User: How does an antibody grip a site that mixes greasy helical side chains, charged groups, an exposed strand and an acidic loop? The target is an Amphi-Trp domain-containing protein from Arthrobacter.

Target sequence: MVRYSALEKASSKHPHDWGRAMASAMTKLAEAARIDGRDLEHDFFFGEELQLRIDEDNDGVMVNLTWAAPETGGAPEDSAA

Starting antibody Fv: VH: QVQLQESGPGLVKPSETLSLTCTVSGSSLSSLIIHWVRQPPGKGLEGLGVIYPGGVIVYNSALMSRVTISKDNSKSQVSLKMSSLTAADTAVYYCARGLGRGTLDVWGQGTTVTVSS VL: DIQMTQSPSSLSASLGDRVTISCSASQGISNYLNWYQQKPDGTVKLLIYYTSKLQSGVPSRFSGSGSGTDYTLTISSLQPEDIATYYCQQYNSYPLTFGGGTKLEIK

The predicted pose of the binder on its target:
């Protein structure tokens, strides 16, 4: 089991205001997964389970979004080669 | 050319928290993948975790309860913190630049950490 | 986790010899295998990536081959500066794992 974790700040403790932090975290997770050669449907987490943790941080919150991916990825190519 | 330099305390006591810093020069840290790797005396290399350009972290599951990796792009620094140290954590600690998913093409010179009473 | 087994654990050879170091994975790794050189002073550098591709600045006497679970590093003519410990490393899946190392000495 491989765990990807993205951490974002939101400047408000009101849940209505967390949407941009959530979207940013998901985008960053997808980018990391793509770098690793993971095969994501439409470059996103459709059908995948994500763990969300919210912690207070000053006047806002820290959004931690975690994806527990399978150990075996697709057959990635080392693009730096 | 990208260069990496580890720094840390050298000697720490059991049960304390290790704090290491990897300083990056020659390129923007915001675009790099950085790995932490360690080597106990007389033993092989062990990956500790990786931080991606956007700040995403992949943890080594065996150590993830004790290890925190973070970075500060403005200071060009990647941090490793490891809590609840024991003698088994005595090692040379390296940071390395990753290419793609796991080729480590530039290494720091390593910093020795000894955990001893 | 994918276990990487290197053999031999140590090796002594003469200058000019052809040296071969083996690396075996506990499951198929689809050529996602790198070789690293660690000098006695602790300095580490990448030699070979993706089984057989030579990193820039690495002498052409180094080569890599293999597939599936079985991989090799070859030094065609051993030089004095090749005294080091050599590690294979898979990157097919996380966690990234290394072989136990092969310590190479000159007779």
């Amino acid at each position: 089991m491989v765990r990807y974790s993205a951490l974002e700040k939101a400047s408000s403790k009101h849940p209505h205001d967390w949407g941009r932090a959530m979207a940013s975290a998901m985008t960053k997770l997808a980018e990391a997964a793509r770098i690793d050669g993971r095969d994501l449907e439409h470059d996103f987490f459709f059908g995948e389970e994500l763990q969300l943790r919210i912690d207070e941080d000053n006047d806002g919150v820290m959004v931690n979004l975690t994806w527990a991916a399978p150990e075996t990825g697709g057959a990635p190519e080392d693009s730096a080669a | 050319q990208v260069q990496l330099q580890e720094s840390g305390p050298g000697l720490v006591k059991p049960s304390e928290t290790l704090s290491l810093t990897c300083t990056v020069s020659g390129s923007s840290l915001s675009s790099l993948i950085i790995h932490w790797v360690r080597q106990p005396p007389g033993k092989g290399l062990e990956g500790l975790g990786v931080i991606y350009p956007g700040g995403v972290i992949v943890y080594n599951s065996a150590l993830m309860s004790r290890v925190t990796i973070s970075k500060d792009n403005s200071k060009s620094q990647v941090s490793l913190k490891m809590s609840s140290l024991t003698a088994a954590d005595t090692a040379v600690y390296y940071c390395a630049r990753g290419l793609g998913r796991g080729t480590l093409d530039v290494w720091g010179q390593g910093t020795t950490v000894t955990v001893s009473s | 986790d994918i276990q990487m087994t290197q053999s031999p654990s140590s090796l002594s050879a003469s200058l000019g010899d052809r040296v071969t170091i083996s690396c075996s994975a506990s499951q198929g790794i689809s050529n996602y295998l790198n070789w690293y050189q660690q000098k006695p002073d602790g300095t580490v550098k990448l030699l070979i990536y993706y089984t057989s591709k030579l990193q820039s600045g690495v002498p052409s006497r180094f080569s890599g081959s293999g597939s599936g679970t079985d991989y090799t590093l070859t030094i065609s003519s051993l030089q004095p500066e090749d005294i080091a410990t050599y590690y294979c490393q898979q990157y097919n899946s996380y966690p990234l794992t290394f072989g136990g190392g092969t310590k190479l000495e000159i007779k």

Advisor: It has to cover nonpolar surface while giving partners to the polar groups it buries. All structures and effects here come from prediction, with no binding measured. Numbering is sequential along each chain; H: and L: mark the antibody's heavy and light chains, and unprefixed residues are the target's. Each variant is compared with the baseline, the best design so far.

User: What comes of H:tyrosine 52 to valine and H:isoleucine 57 to leucine in CDR-H2, with H:leucine 99 to methionine in CDR-H3?

Advisor: Predicted affinity decreases sharply, and no reliable complex emerges. In the baseline, H:Tyr52 lies against Ala32, Ile35 and Asp36, hydrogen-bonding to the last; H:Ile57 pairs backbones with Ser5, and H:Leu99 meets Ala80. Valine cannot supply that tyrosine's hydrogen bond, but any of the mutations could contribute.

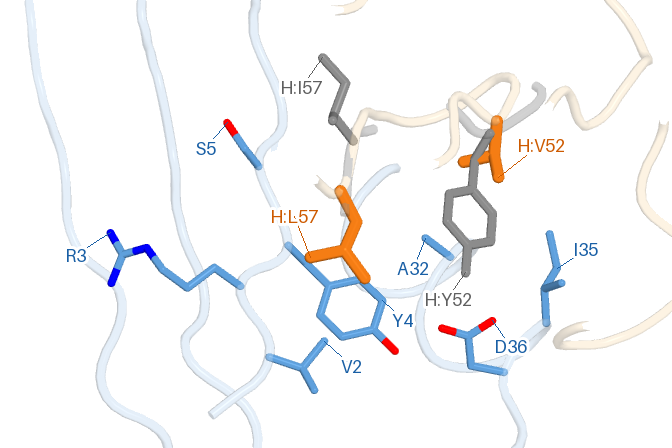
H:Val52 and H:Leu57 overlaid on the baseline pose near Ser5, Ala32, Ile35 and Asp36, with old side chains gray, new ones orange and target residues blue. Each close-up shows one of several predicted models, with close polar atoms joined by dashes; the discussion ignores those that don't recur across predictions.

User: And H:glycine 54 to aspartate in CDR-H2, H:isoleucine 57 to valine and H:threonine 103 to phenylalanine in CDR-H3?

Advisor: This variant brings a large decrease in predicted affinity and cannot be placed confidently. The baseline's H:Gly54 backbone hydrogen-bonds to Lys28, and H:Thr103 to Asp78. Aspartate adds charge beside the helix and phenylalanine removes a hydroxyl, but their effects are inseparable here.

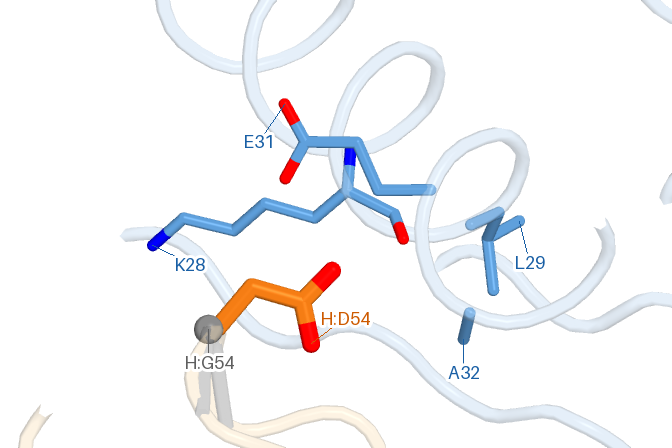
H:Asp54 overlaid on the baseline pose near Lys28 and Glu31.

User: What about L:tyrosine 49 to aspartate, in the framework?

Advisor: Predicted affinity holds steady, so the baseline stays. A glancing contact with Asp78 becomes a meeting of like charges, and Asp78 loses its hydrogen bonds to H:Thr103 and L:Tyr91. A new salt bridge from H:Arg101 in CDR-H3 to Asp36 may compensate.

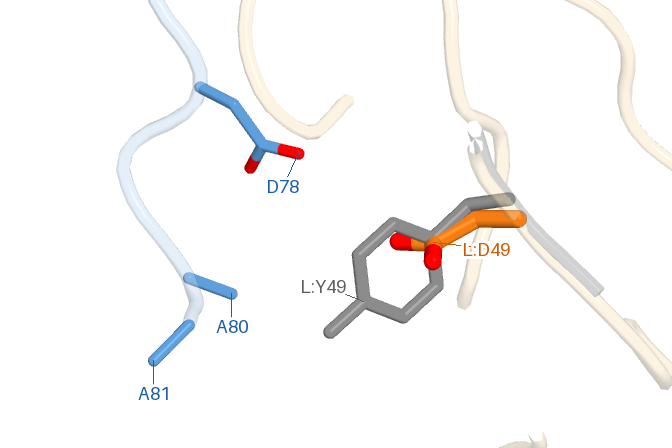
L:Asp49 near Asp78, Ala80 and Ala81.

User: Next door in CDR-L2, what does L:tyrosine 50 to serine do?

Advisor: It increases predicted affinity and enters the baseline. The tyrosine has no consistent contact and serine only brushes Glu77, so the benefit is probably indirect. H:Pro53 now meets Ile35, while H:Arg101 gains an Asp36 salt bridge and a hydrogen bond to Thr72's backbone. The framework's L:Asp1 also escapes the like charge of Glu71.

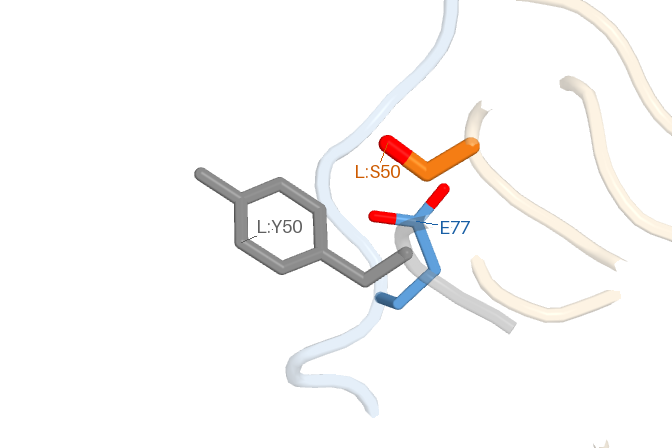
L:Ser50 beside Glu77.

User: How about H:tyrosine 52 to asparagine, H:valine 58 to alanine in CDR-H2 and L:serine 50 to histidine?

Advisor: Predicted affinity decreases steeply, leaving no trustworthy pose. H:Tyr52 covers the helix and H:Val58 rests against Val2 and Tyr4, so shrinking both plausibly strips away nonpolar contact. The histidine near Glu77 cannot be judged separately.

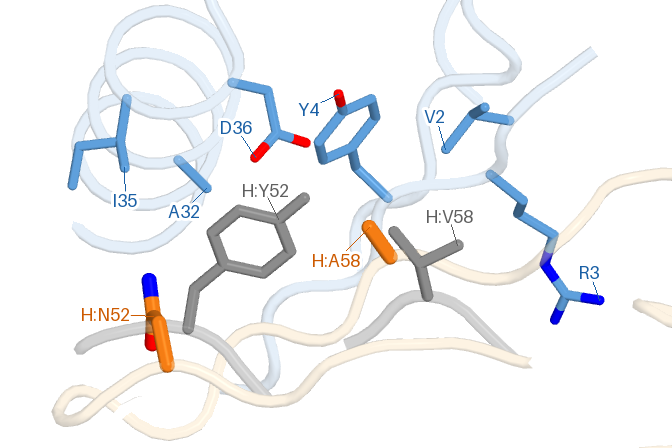
H:Asn52 and H:Ala58 with Val2, Tyr4, Ala32, Ile35 and Asp36.

User: What happens with L:tyrosine 94 to lysine in CDR-L3?

Advisor: Predicted affinity increases, and the lysine is carried forward. In the baseline, tyrosine offers just a backbone hydrogen bond to Glu71. Lysine keeps it, lays its chain against Val2 and forms a salt bridge with Asp36, as H:Arg101 loses its own. A long chain with a positive tip seems to suit these greasy and acidic neighbours. H:Ile33 in CDR-H1 also replaces H:Pro53 against Ile35.

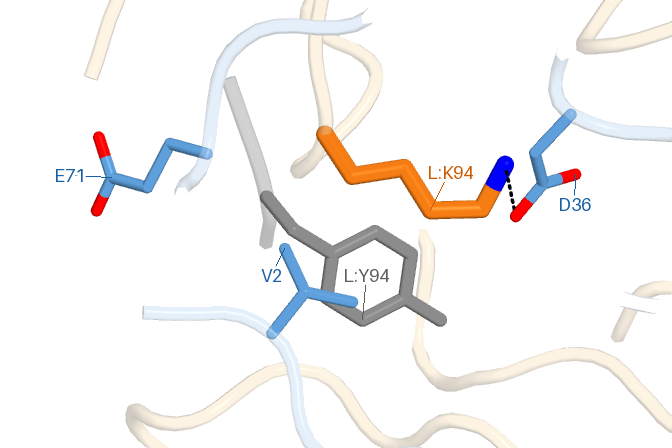
L:Lys94 with Val2, Asp36 and Glu71.

User: Now H:glycine 54 to asparagine, with H:leucine 99 to glutamate and H:glycine 100 to leucine in CDR-H3?

Advisor: There is no appreciable change in predicted affinity, and none is kept. H:Asn54 hydrogen-bonds to Glu31 and Lys28's backbone, H:Leu100 reaches Ile35, and H:Glu99 gives up faint contacts with the target's tail. The pose shifts, adding backbone bonds to Met1 and Arg3 but loosening H:Ile33 from Ile35 and H:Tyr52 from Asp36. Gains and losses apparently cancel.

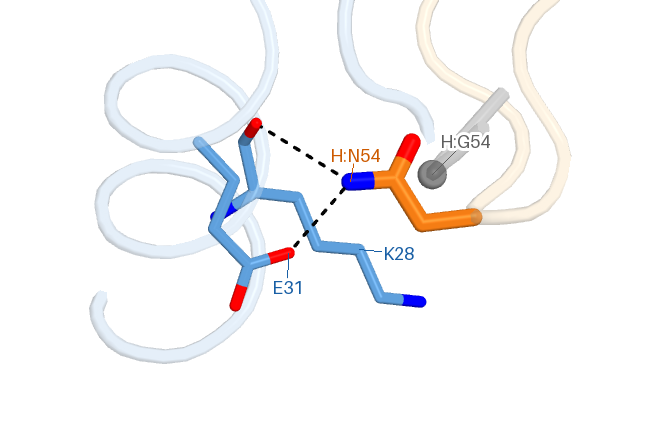
H:Asn54 beside Lys28 and Glu31.

User: What of H:arginine 101 to glutamine, with L:tyrosine 91 to aspartate and L:serine 93 to tyrosine in CDR-L3?

Advisor: Together they decrease predicted affinity. Glutamine still touches Asp36, L:Asp91 finds no steady partner, and L:Tyr93 trades serine's Thr72 contact for glancing ones along that loop. The pose moves and H:Ile33 leaves Ile35. Making the antibody more negative near an acidic surface may be the cost.

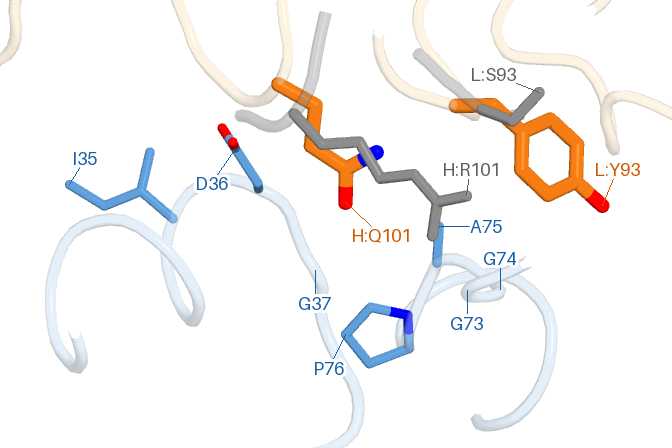
H:Gln101 and L:Tyr93 near Asp36, Gly73 and Gly74.

User: And H:isoleucine 57 to valine, H:tyrosine 59 to leucine in CDR-H2 and H:threonine 103 to isoleucine?

Advisor: An increase in predicted affinity puts all three into the baseline. The contacts do not explain it: H:Val57 keeps the backbone bond to Ser5, H:Leu59 grazes Arg3 as tyrosine does, and neither residue at H:103 consistently touches the target.

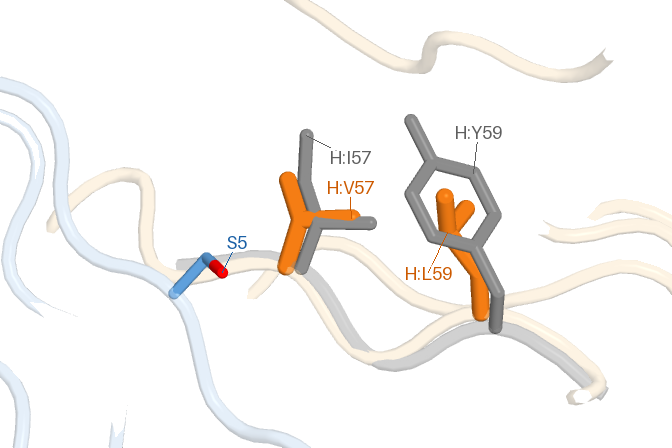
H:Val57 and H:Leu59 with Ser5.

User: What does H:valine 58 to tyrosine do?

Advisor: Predicted affinity decreases greatly. Tyrosine still meets Val2 and Tyr4, and contacts even appear elsewhere, so the cause is not evident from them. Perhaps the ring fits this strand less comfortably than compact valine.

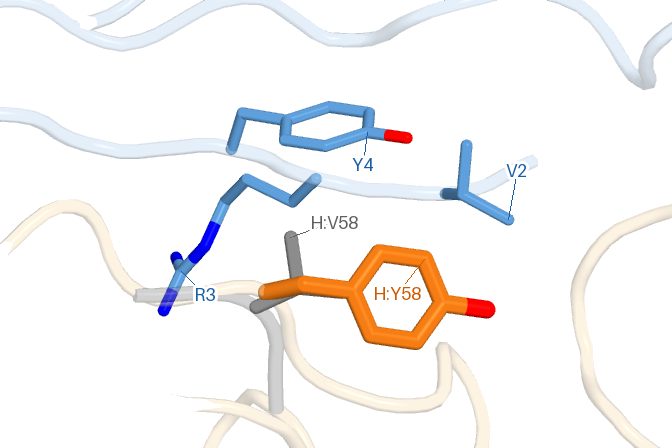
H:Tyr58 against Val2, Arg3 and Tyr4.

User: How do H:tyrosine 52 to isoleucine, H:glycine 54 to aspartate and H:arginine 101 to lysine fare?

Advisor: They decrease predicted affinity. H:Ile52 only skims Ala32 and lacks the Asp36 hydrogen bond, while H:Lys101 leaves Asp36. H:Asp54 does contact Lys28, in a shifted pose that pulls H:Val56 in CDR-H2 off Tyr4 and Ala6. Weaker coverage of helix and strand is a likely cause.

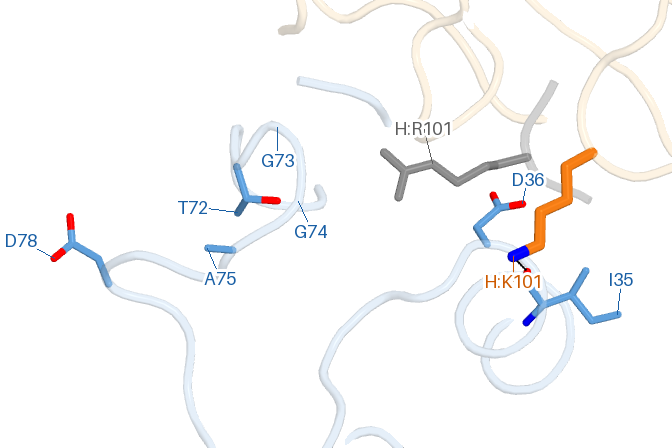
H:Lys101 near Ile35, Asp36 and Asp78.

User: And H:tyrosine 52 to glutamine alone?

Advisor: The decrease in predicted affinity is large. Glutamine keeps Ala32 but loses Ile35 and Asp36. As the pose shifts, H:Ile33 leaves Ile35 and H:Val56 leaves Tyr4 and Ala6, despite new backbone bonds to Met1 and Arg3. This suggests that tyrosine's ring and hydroxyl position the surrounding interface.

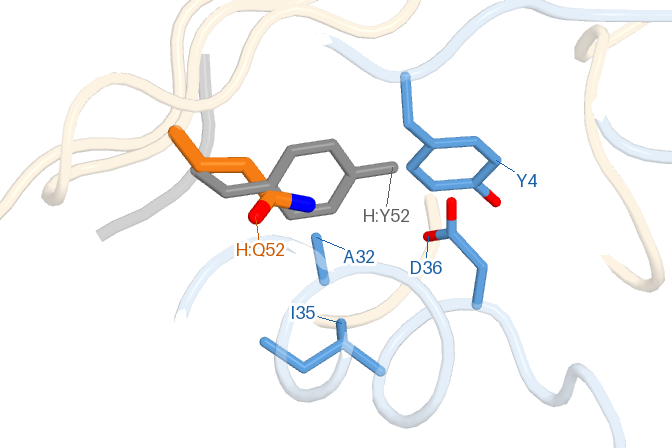
H:Gln52 with Tyr4, Ala32, Ile35 and Asp36.

User: What about H:glycine 55 to arginine in CDR-H2, H:valine 58 to tyrosine and L:lysine 94 to tyrosine?

Advisor: Predicted affinity decreases drastically, with no dependable binding mode. H:Tyr58 is already costly alone, and tyrosine cannot replace the L:Lys94 salt bridge to Asp36. The arginine's share, where glycine just grazes Ser5, is unknown.

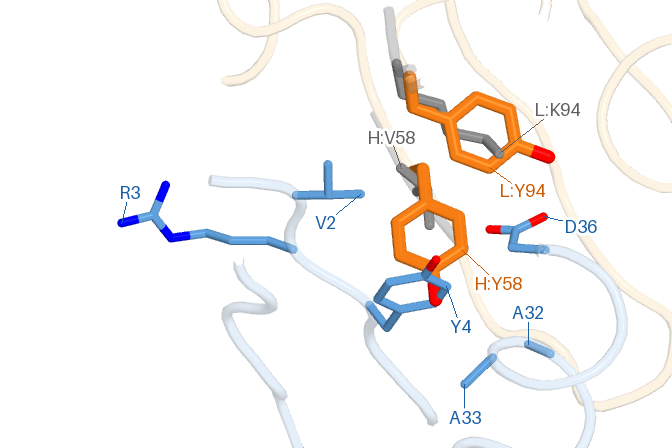
H:Tyr58 and L:Tyr94 overlaid on the baseline pose near Val2, Tyr4 and Asp36.

User: Does H:glycine 100 to arginine matter?

Advisor: Predicted affinity is essentially unchanged, and glycine stays. Both residues only brush Ile35, and the added charge finds no steady partner.

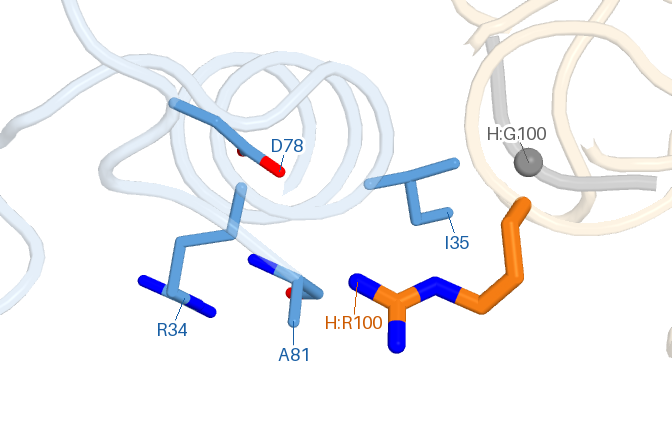
H:Arg100 near Arg34, Ile35 and Asp78.

User: And L:tyrosine 32 to phenylalanine in CDR-L1?

Advisor: Predicted affinity stays level, so it is not adopted. Light contacts with Ala75 and Glu77 become closer ones with Pro76 and Glu77. The hydroxyl appears dispensable.

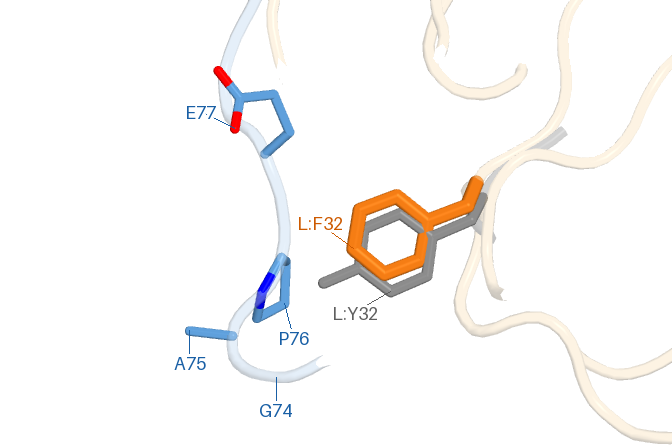
L:Phe32 beside Ala75, Pro76 and Glu77.

User: What about L:serine 93 to threonine?

Advisor: It makes little difference to predicted affinity, and serine remains. Threonine skims Thr72 as well as Glu71, probably too lightly to matter.

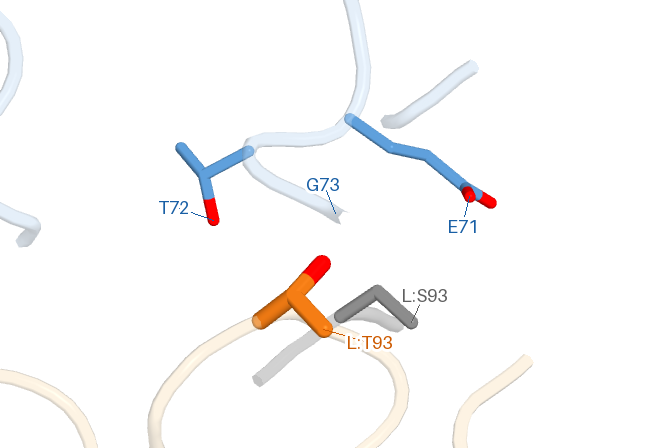
L:Thr93 near Glu71, Thr72 and Gly73.

User: And H:glycine 54 to aspartate by itself?

Advisor: Predicted affinity decreases sharply, and no convincing pose remains. Glycine sits lightly against Lys28, and a carboxylate here may be repelled by nearby Glu31. That would fit neutral asparagine being tolerated in combination, and aspartate settling only in a shifted, less favorable variant.

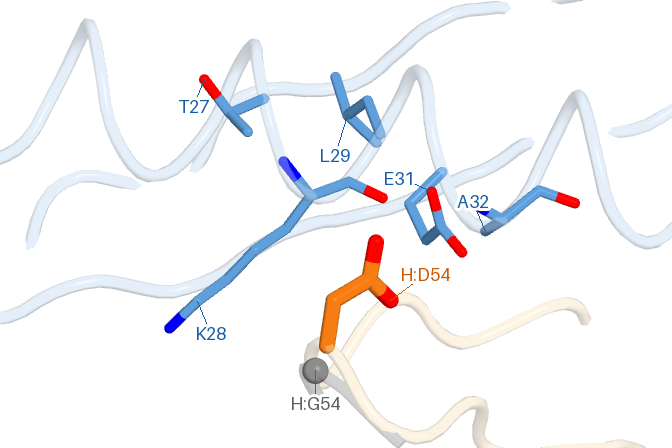
H:Asp54 overlaid on the baseline pose near Lys28, Glu31 and Ala32.

User: Which design is best overall?

Advisor: The baseline carrying L:Ser50, L:Lys94, H:Val57, H:Leu59 and H:Ile103. Its predicted affinity is far above the starting antibody's, and its interface is confidently modelled.

Final sequence: VH: QVQLQESGPGLVKPSETLSLTCTVSGSSLSSLIIHWVRQPPGKGLEGLGVIYPGGVVVLNSALMSRVTISKDNSKSQVSLKMSSLTAADTAVYYCARGLGRGILDVWGQGTTVTVSS VL: DIQMTQSPSSLSASLGDRVTISCSASQGISNYLNWYQQKPDGTVKLLIYSTSKLQSGVPSRFSGSGSGTDYTLTISSLQPEDIATYYCQQYNSKPLTFGGGTKLEIK

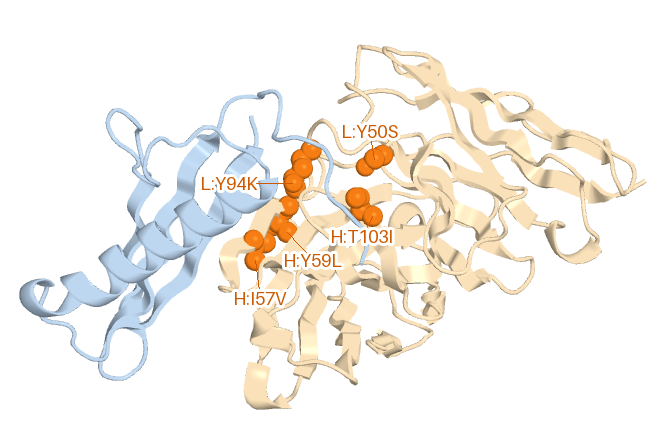
The final complex, with the target pale blue, the antibody pale orange and side chains that differ from the start as orange spheres.

User: So what does this target want from a binder?

Advisor: The predictions favor gripping helix and strand together. On the helix, they favor tyrosine at H:52, covering Ala32 and Ile35 and hydrogen-bonding to Asp36, with H:Ile33 against Ile35 and H:Arg101 against Asp36. At L:94, lysine supplies both a chain for Val2 and a charge for Asp36.

Compact nonpolar residues suit the strand: H:Val56 spans Tyr4 and Ala6 and reaches Lys28, Leu29 and Ala32, while H:Val58 covers Val2 and Tyr4. H:57 pairs its backbone with Ser5, and the framework's H:Met64 meets Arg3. Serine is preferred to tyrosine at L:50, and the substitutions tried singly at H:100, L:32, L:49 and L:93 change little.

The predictions argue against replacing H:Tyr52, putting a bulky ring at H:58, or placing aspartate at H:54.